The target is an ABM domain-containing protein from Bacillales.

Target sequence: MFVKVYQYHIQKNKVDEYLAIQEKASEIYGRHLDFHTMYLNSKDDATKWIEISRYKDENEYQKSMDMINQQEEIQELFKAFQSLLVTDKSEISEEDFIEKKEKYTF

Starting nanobody binder, numbered sequentially along the chain: EVQLVESGGGLVQAGGSLRLFCAASGFTVSTSNIAWLRQAPGKRREWVALIFVSGKTSYADSVKDRFTISRDNAKNTVSLQMNSLKPEDTAIYFCARVRGFYFSLWGQGTQVTVSS

A model of the two together, with the target as the first chain:
């Protein structure tokens, strides 16, 4: 599995708007690829979020993103997302991973 | 190998103009959303211009009507024409490939300094 991890800070009073934006983005992405995403809010910093997205393989991700990038809906969601970031913590960190193993009992 | 390389930065007087270039290799700019961002000292990195795959463009309010983003598919480049430059435009300018909401694949940045 190809995995992308993002870290960013969302204004505390904008969580409902943030989740609504992510729901709309998931609908656009779901037209073109299979994925699994978790949205994690830090217990110690209410503004801090981790987003973990898993894709079947990187080549299919890149091809599907070429199609997703053609959707004009992404431009408005992009602007809306940027407006929700904490002003002095607006950088988004990104790191790519290869999932080697997954195990769970439920 | 997939990369973006910025060029064209420098020192310019207020009211002047400068053109930045972003050269892509390992992918085609015509199939990607490409943004220009900037980071002033002690400030967050902010987007300033975006060109969509469709050719439509969007600008941050602070640069609207002064900056123009354009794409040259034959040269596989994106450029940023910056007119009526102000000291507040002093920053490191980056180009980045946009994937959804996020900036993937970064260039190294090019310094623009606007003197009064």
């Amino acid at each position: 599995m190809f995995v992308k991890v993002y870290q960013y800070h969302i204004q505390k009073n904008k969580v409902d708007e943030y989740l609504a934006i992510q729901e709309k983005a998931s609908e656009i992405y779901g037209r073109h690829l299979d994925f699994h995403t978790m949205y994690l809010n830090s217990k110690d910093d209410a503004t801090k979020w981790i987003e973990i997205s898993r894709y079947k393989d990187e080549n299919e991700y890149q091809k599907s993103m070429d199609m997703i990038n053609q959707q004009e809906e992404i431009q408005e969601l992009f602007k809306a997302f940027q407006s929700l970031l904490v002003t002095d913590k607006s950088e988004i960190s990104e790191e790519d991973f290869i999932e080697k193993k997954e195990k769970y009992t439920f | 190998e997939v990369q973006l390389v910025e060029s064209g930065g420098g020192l310019v007087q207020a009211g002047g103009s400068l053109r930045l270039f972003c050269a892509a290799s390992g992918f085609t700019v015509s199939t990607s959303n490409i943004a220009w961002l900037r980071q002033a000292p002690g400030k967050r990195r902010e987007w300033v211009a975006l060109i969509f795959v469709s050719g439509k463009t969007s600008y941050a309010d602070s640069v609207k009507d002064r900056f123009t983003i354009s794409r040259d598919n034959a040269k596989n480049t994106v450029s940023l024409q910056m007119n009526s430059l102000k000291p507040e435009d002093t920053a490191i300018y980056f180009c980045a490939r946009v994937r959804g909401f996020y900036f993937s694949l970064w260039g190294q940045g090019t310094q623009v300094t606007v003197s009064s």

All structures and binding outcomes here come from computational prediction, and none has been measured.

## Trial 1

The binder is altered by S32A/Y102F, and its predicted grip on the target stays about the same. In the starting design, S32 in CDR1 only grazes target D66. Y102 in CDR3 sits against target Y6, Y8, E51, F81 and I92 and hydrogen-bonds to Q22 and E51. Phenylalanine lacks the hydroxyl for such bonds, but the variant cannot be placed reliably, so the tie is unexplained. The starting design remains the incumbent, the best so far.

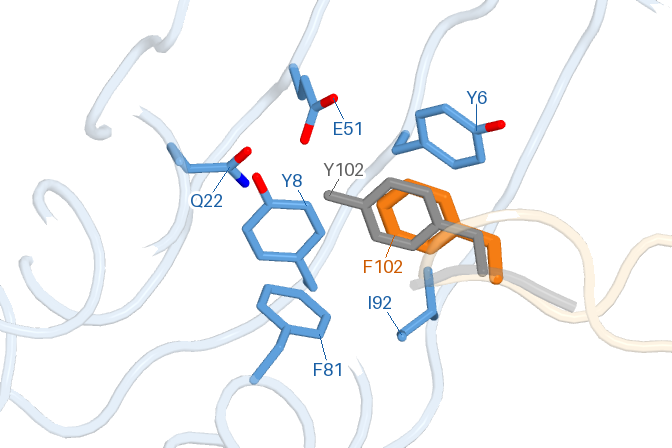
Y102F beside target Y6, Y8, Q22, E51, F81 and I92, with the old side chain gray, the new one orange and target residues blue. The close-ups each come from a single predicted structure, whose polar contacts are dashed; some don't hold up in repeat predictions, and the text doesn't count them.

## Trial 2

If S54Y/R99V is made, the binder is predicted to bind worse. S54 in CDR2 has no lasting contact to give up. R99 in CDR3 hydrogen-bonds to target Q62, lies against M65 and forms a salt bridge with D66. Valine has neither the reach nor the charge for this, though an uncertain pose leaves the new tyrosine equally open to suspicion. The incumbent stands.

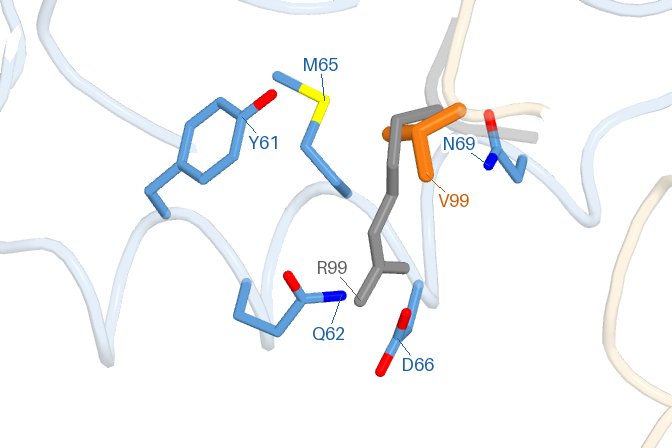
R99V with target Q62, M65 and D66.

## Trial 3

Following F103W/S104L, the modelled complex is less stable. In the incumbent's CDR3, F103 rests on target F78 and S104 brushes E94. Both edits add bulk, which may crowd this end of the loop, but there is no dependable pose to show it. Neither is kept.

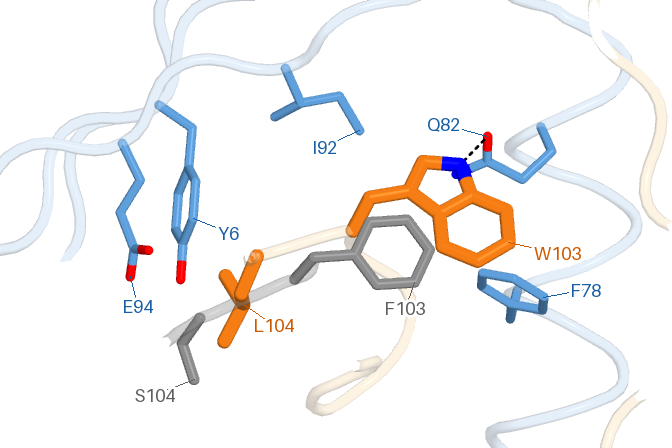
F103W/S104L near target F78, Q82 and E94.

## Trial 4

The V53I/V98A variant's predicted engagement with the target likely fades. Binder V53, in CDR2, touches target N69 and Q70. V98, in CDR3, leans on target F78 and makes a backbone hydrogen bond to N69. Alanine offers the F78 ring less hydrophobic surface, a plausible cost, but the variant's placement is unresolved and the edits cannot be separated. Both are dropped.

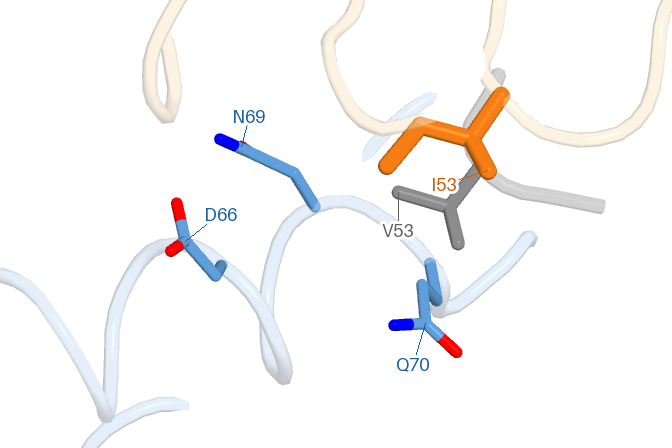
V53I next to target D66, N69 and Q70.

## Trial 5

T31I/G100Y probably impairs binding, according to the prediction. Binder T31, in CDR1, skims target D66 and N69, while G100, in CDR3, lies in light contact with target Y29, M65, N69, I74 and F78. A rigid tyrosine ring may fit that space poorly, although no trustworthy pose emerges and T31I could also contribute. The incumbent is unchanged.

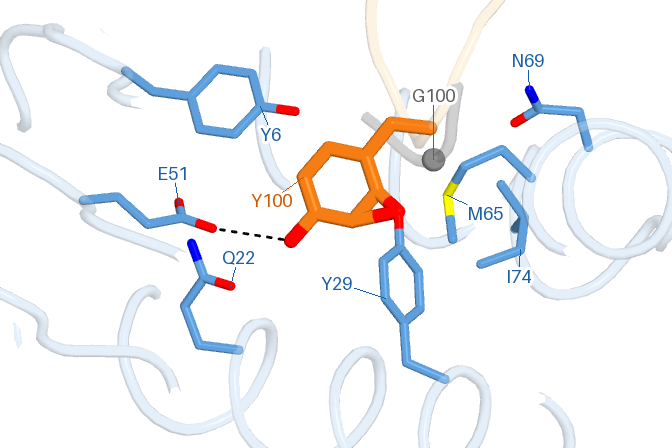
G100Y among target Y29, M65, N69 and I74.

## Trial 6

The binder is altered by F101L, which greatly tightens its predicted grip. F101 in CDR3 contacts target I21, A25, L77, F78 and F81. Leucine retains A25, L77 and F81, gives up I21 and F78, and adds a backbone hydrogen bond to Q82. The smaller, more flexible side chain may let the loop settle better against these hydrophobic helix faces. This edit alone accounts for the gain, and the variant becomes the incumbent.

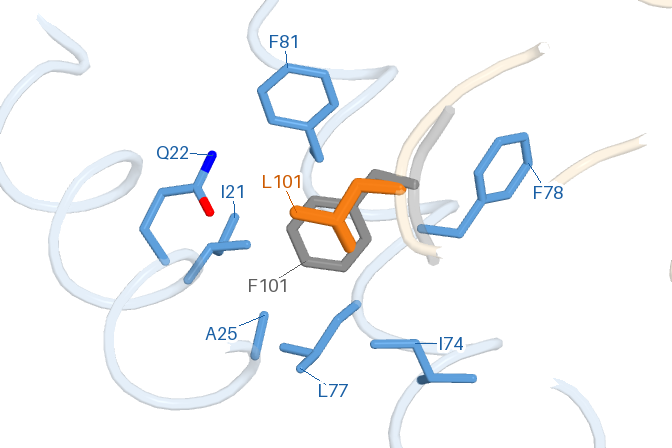
F101L among target I21, A25, L77, F78 and F81.

## Trial 7

If F52Q/V53S is made, the binder is expected to bind far worse. In the incumbent's CDR2, F52 lies against target Q75 and V53 against Q70. Polar target residues can still offer packing surface through their methylene groups, and two polar replacements may cover it poorly. That is an inference, since the variant has no reliable pose. It is set aside.

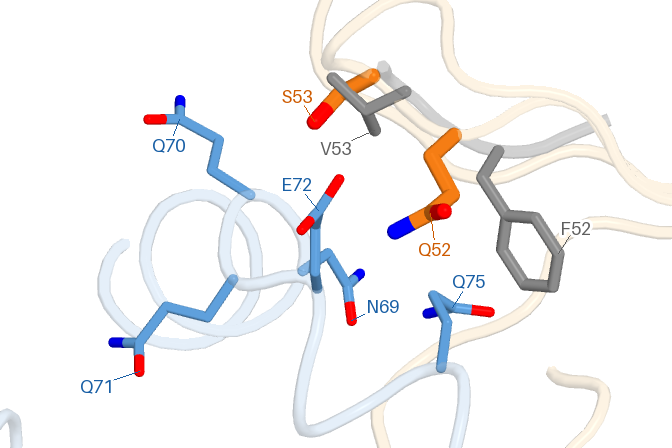
F52Q/V53S facing target N69, Q70 and Q75.

## Trial 8

Following S58N/S104P, the computed complex is less stable. Binder position 58, in CDR2, goes from grazing target K79 to grazing E76 and K79, and position 104 still only brushes E94. The losses lie elsewhere: binder L50 leaves target F78, and L101 loses both its packing on F81 and its backbone bond to Q82. Proline's constrained backbone may shift CDR3, though its effect is not isolated. The incumbent stays.

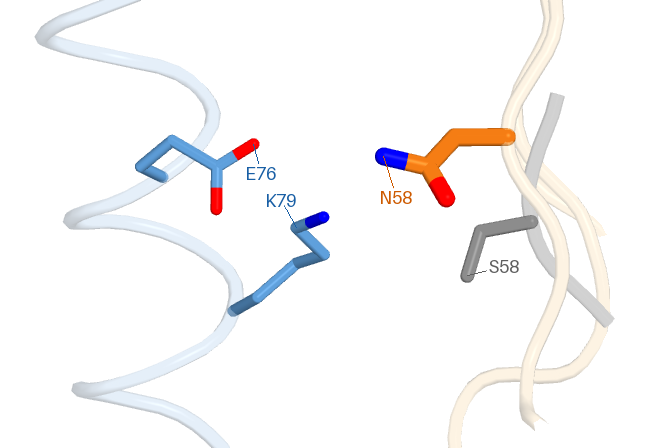
S58N near target E76 and K79.

## Trial 9

The V53I/V98I variant's predicted engagement likely intensifies. Binder I53 reaches target N69 as well as Q70, where valine in the incumbent reaches only Q70. I98 keeps the contact with target F78. Each edit adds a carbon while preserving β-branching, which may fill the interface more snugly. V53I also appears in the unfavorable trial 4, but with V98A and before F101L, so its own effect remains unknown. Both edits enter the incumbent.

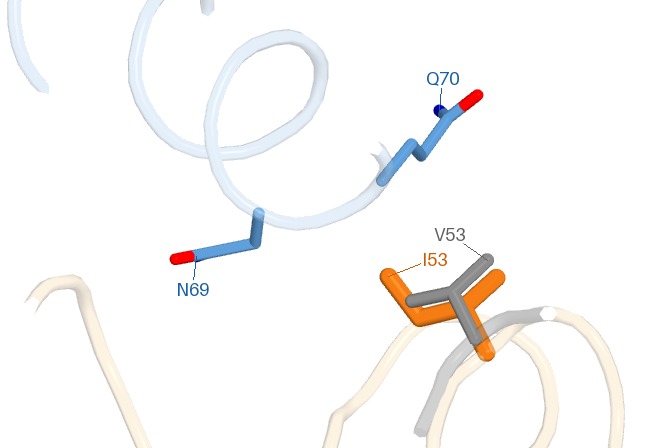
V53I against target N69 and Q70.

## Trial 10

Y102M/F103V probably weakens binding in the model. Binder M102 preserves tyrosine's packing on target Y6, Y8, F81 and I92 but loses the hydrogen bonds to Q22 and E51. V103 still touches target F78 but, unlike phenylalanine, misses Q82. A new backbone-to-backbone bond between binder framework R44 and target T87 evidently does not compensate. Either loss could matter, and neither edit is kept.

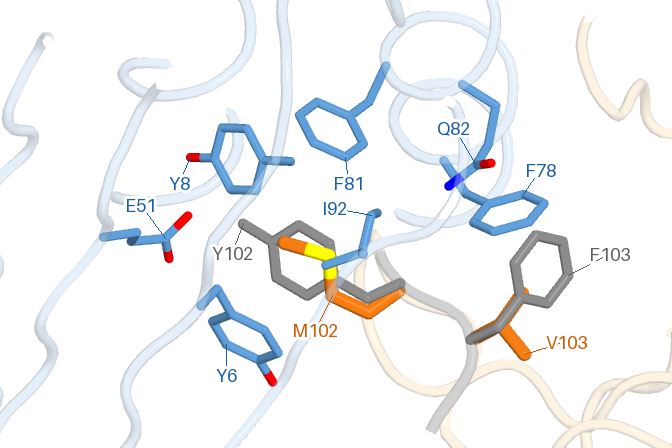
Y102M/F103V with target Y6, Y8, E51, F78, F81, Q82 and I92.

## Trial 11

The binder is altered by F52Y/S58T, and its predicted grip loosens. Y52 lies on target Q75 as phenylalanine does, with no new bond from its hydroxyl. T58 loses serine's faint contact with target K79, and binder L50 also comes away from K79. CDR2 may sit less closely against this helix, through either edit. The incumbent holds.

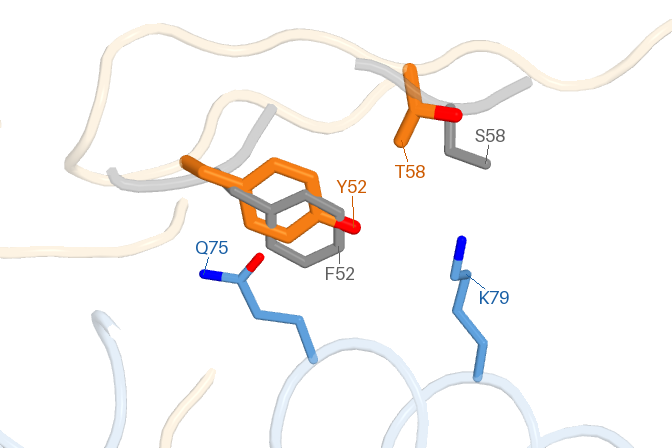
F52Y/S58T beside target Q75 and K79.

## Trial 12

If F52W is made, the binder is predicted to bind about equally well. Tryptophan keeps the contact with target Q75 and extends to F78. The site seems to have room for a larger aromatic ring, but the added contact brings no clear benefit. The incumbent retains F52.

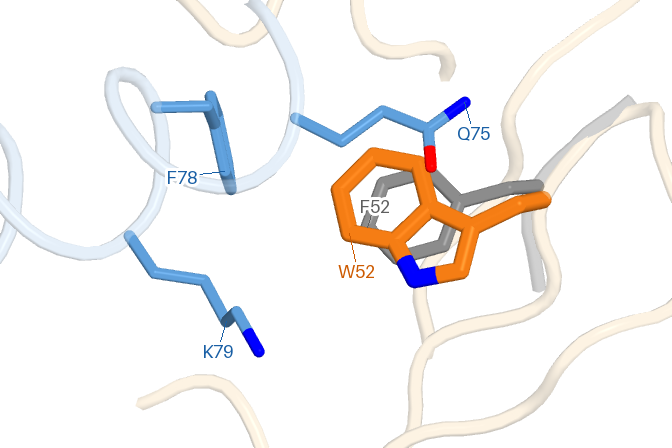
F52W with target Q75, F78 and K79.

## Trial 13

Following K56R/S58D, the modelled complex is more stable. K56 in CDR2 forms a salt bridge with target E72. Arginine keeps it, packs against E72, bridges to E76 and hydrogen-bonds to Q75, as its broad guanidinium group allows. It also comes near the like-charged target K79, but binder D58 now forms a salt bridge with that lysine, which serine only grazed. The pair appears to complement the helix's mixed charges, and both join the incumbent.

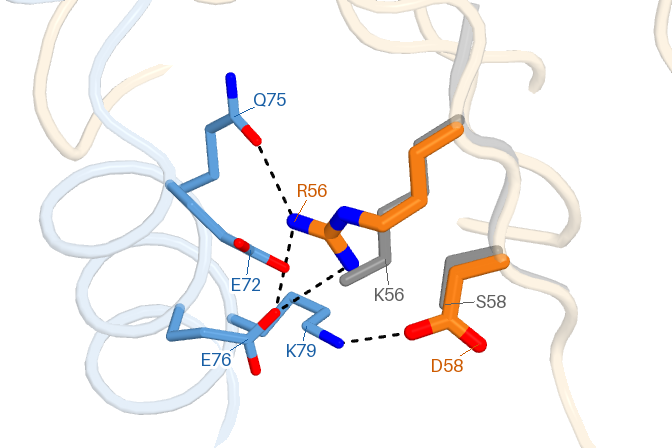
K56R/S58D facing target E72, Q75, E76 and K79.

## Trial 14

The G100V/L101V variant's predicted engagement likely fades sharply. In the incumbent, G100 makes a backbone hydrogen bond to target N69, while L101 nestles against I74, L77 and F81 and bonds through its backbone to Q82. Adjacent β-branched residues could strain the loop, and valine at 101 has less reach than leucine. No credible pose is available to test either idea, and the edits are discarded.

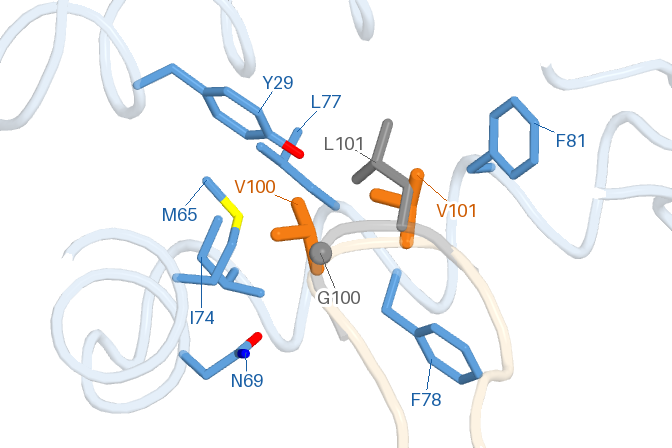
G100V/L101V among target N69, I74, L77 and F81.

## Trial 15

F52L probably impairs binding severely, going by the prediction. Leucine still touches target Q75, but binder R56 loses its hydrogen bond to that residue. A flat ring at 52 may hold Q75 in place for the arginine, which would fit the tolerance of tryptophan, though the contact change is modest for so large a drop. F52 stays in the incumbent.

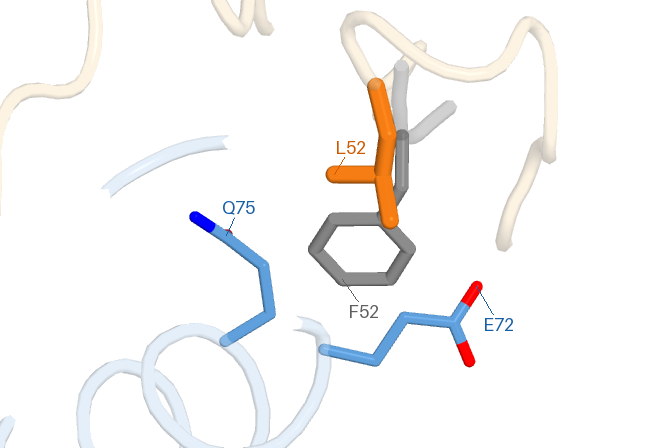
F52L near target E72 and Q75.

## Trial 16

The binder is altered by L50F/F52Y, loosening its computed grip. In CDR2, F50 contacts target F78 and K79 just as leucine does, and Y52 stays on Q75, while binder R56 stops packing on target E72. The added bulk may nudge the loop. Tyrosine at 52 has now accompanied a decline twice, though always with a second edit. The incumbent is retained.

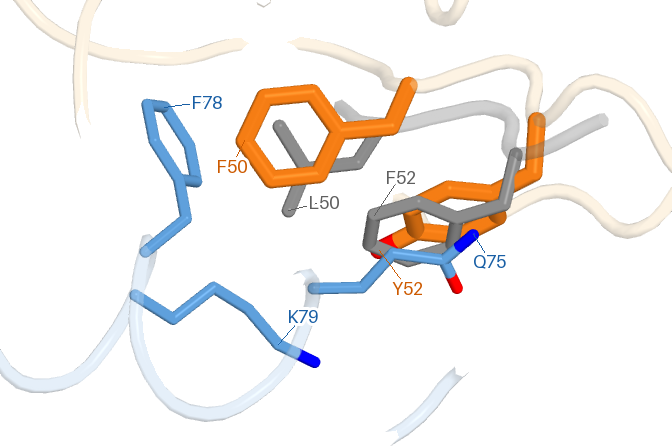
L50F/F52Y against target Q75, F78 and K79.

## Trial 17

If G100L/F103L is made, the binder is expected to bind better. L100 keeps glycine's backbone bond to target N69 and adds packing on Y29, M65 and I68. L103 takes over phenylalanine's contacts with target F78 and Q82. The gain comes despite binder R99 losing its salt bridge with target D66. Leucine may fill the hydrophobic space at 100 without tyrosine's rigidity or valine's branching near the backbone, but none of these is tested alone. Both edits pass into the incumbent.

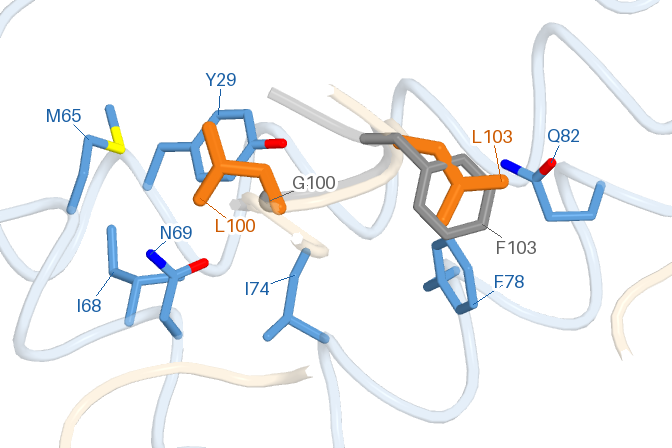
G100L/F103L with target Y29, M65, I68, N69, F78 and Q82.

## Trial 18

Following L50V/F52V, the predicted complex is far less stable. Binder V50 loses leucine's packing on target F78 and K79 and merely skims Q75. V52 still touches Q75, and binder N33 now does too, but R56 loses its hydrogen bond there, as it does with F52L. Shorter side chains seem to leave this helix poorly supported. The incumbent stays.

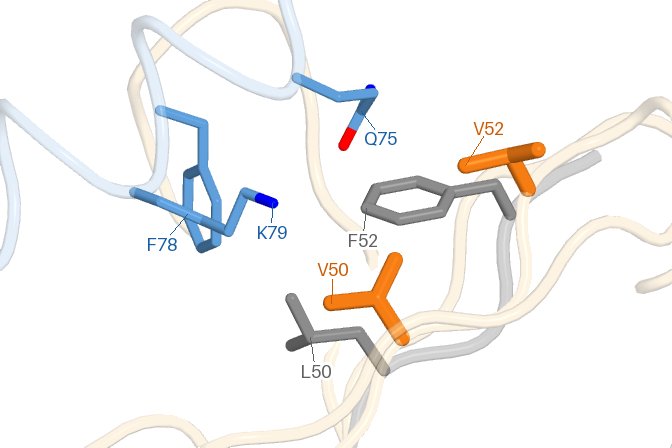
L50V/F52V near target Q75, F78 and K79.

## What the predictions favor

The best design is the trial 17 variant, carrying V53I/K56R/S58D/V98I/G100L/F101L/F103L. Its interface is modelled with confidence, and it is predicted to bind far better than the start.

Final sequence: EVQLVESGGGLVQAGGSLRLFCAASGFTVSTSNIAWLRQAPGKRREWVALIFISGRTDYADSVKDRFTISRDNAKNTVSLQMNSLKPEDTAIYFCARIRLLYLSLWGQGTQVTVSS

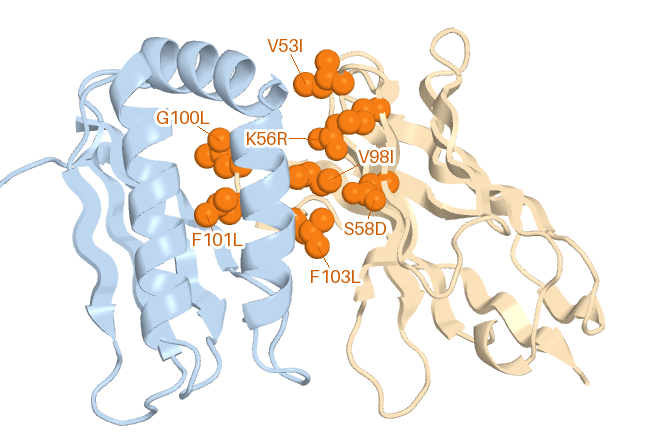
The whole final complex, with the target pale blue, the binder pale orange and side chains that differ from the start as orange spheres.

In CDR3, the predictions favor medium-sized aliphatic side chains on the target's hydrophobic helix faces. The clearest case is binder L101, against target I74, L77 and F81. With support from paired edits, L100 covers target Y29, M65 and I68, while I98 and L103 meet F78. Binder Y102 combines packing on target Y6, Y8, F81 and I92 with bonds to Q22 and E51, although the need for its hydroxyl is unsettled. Binder R99 bonds to target Q62, and its salt bridge to D66 appears dispensable.

In CDR2, they favor phenylalanine or tryptophan at 52 against target Q75, leucine at 50 against F78 and K79, and isoleucine at 53 against N69 and Q70. Charges should be complementary, with arginine at 56 for target E72 and E76 and aspartate at 58 for K79.

The edit most clearly to avoid is leucine at binder position 52. Paired trials also caution against glutamine, valine or tyrosine there, valine at 50 or 99 through 101, alanine at 98, tyrosine at 100, tryptophan or valine at 103, and proline at 104.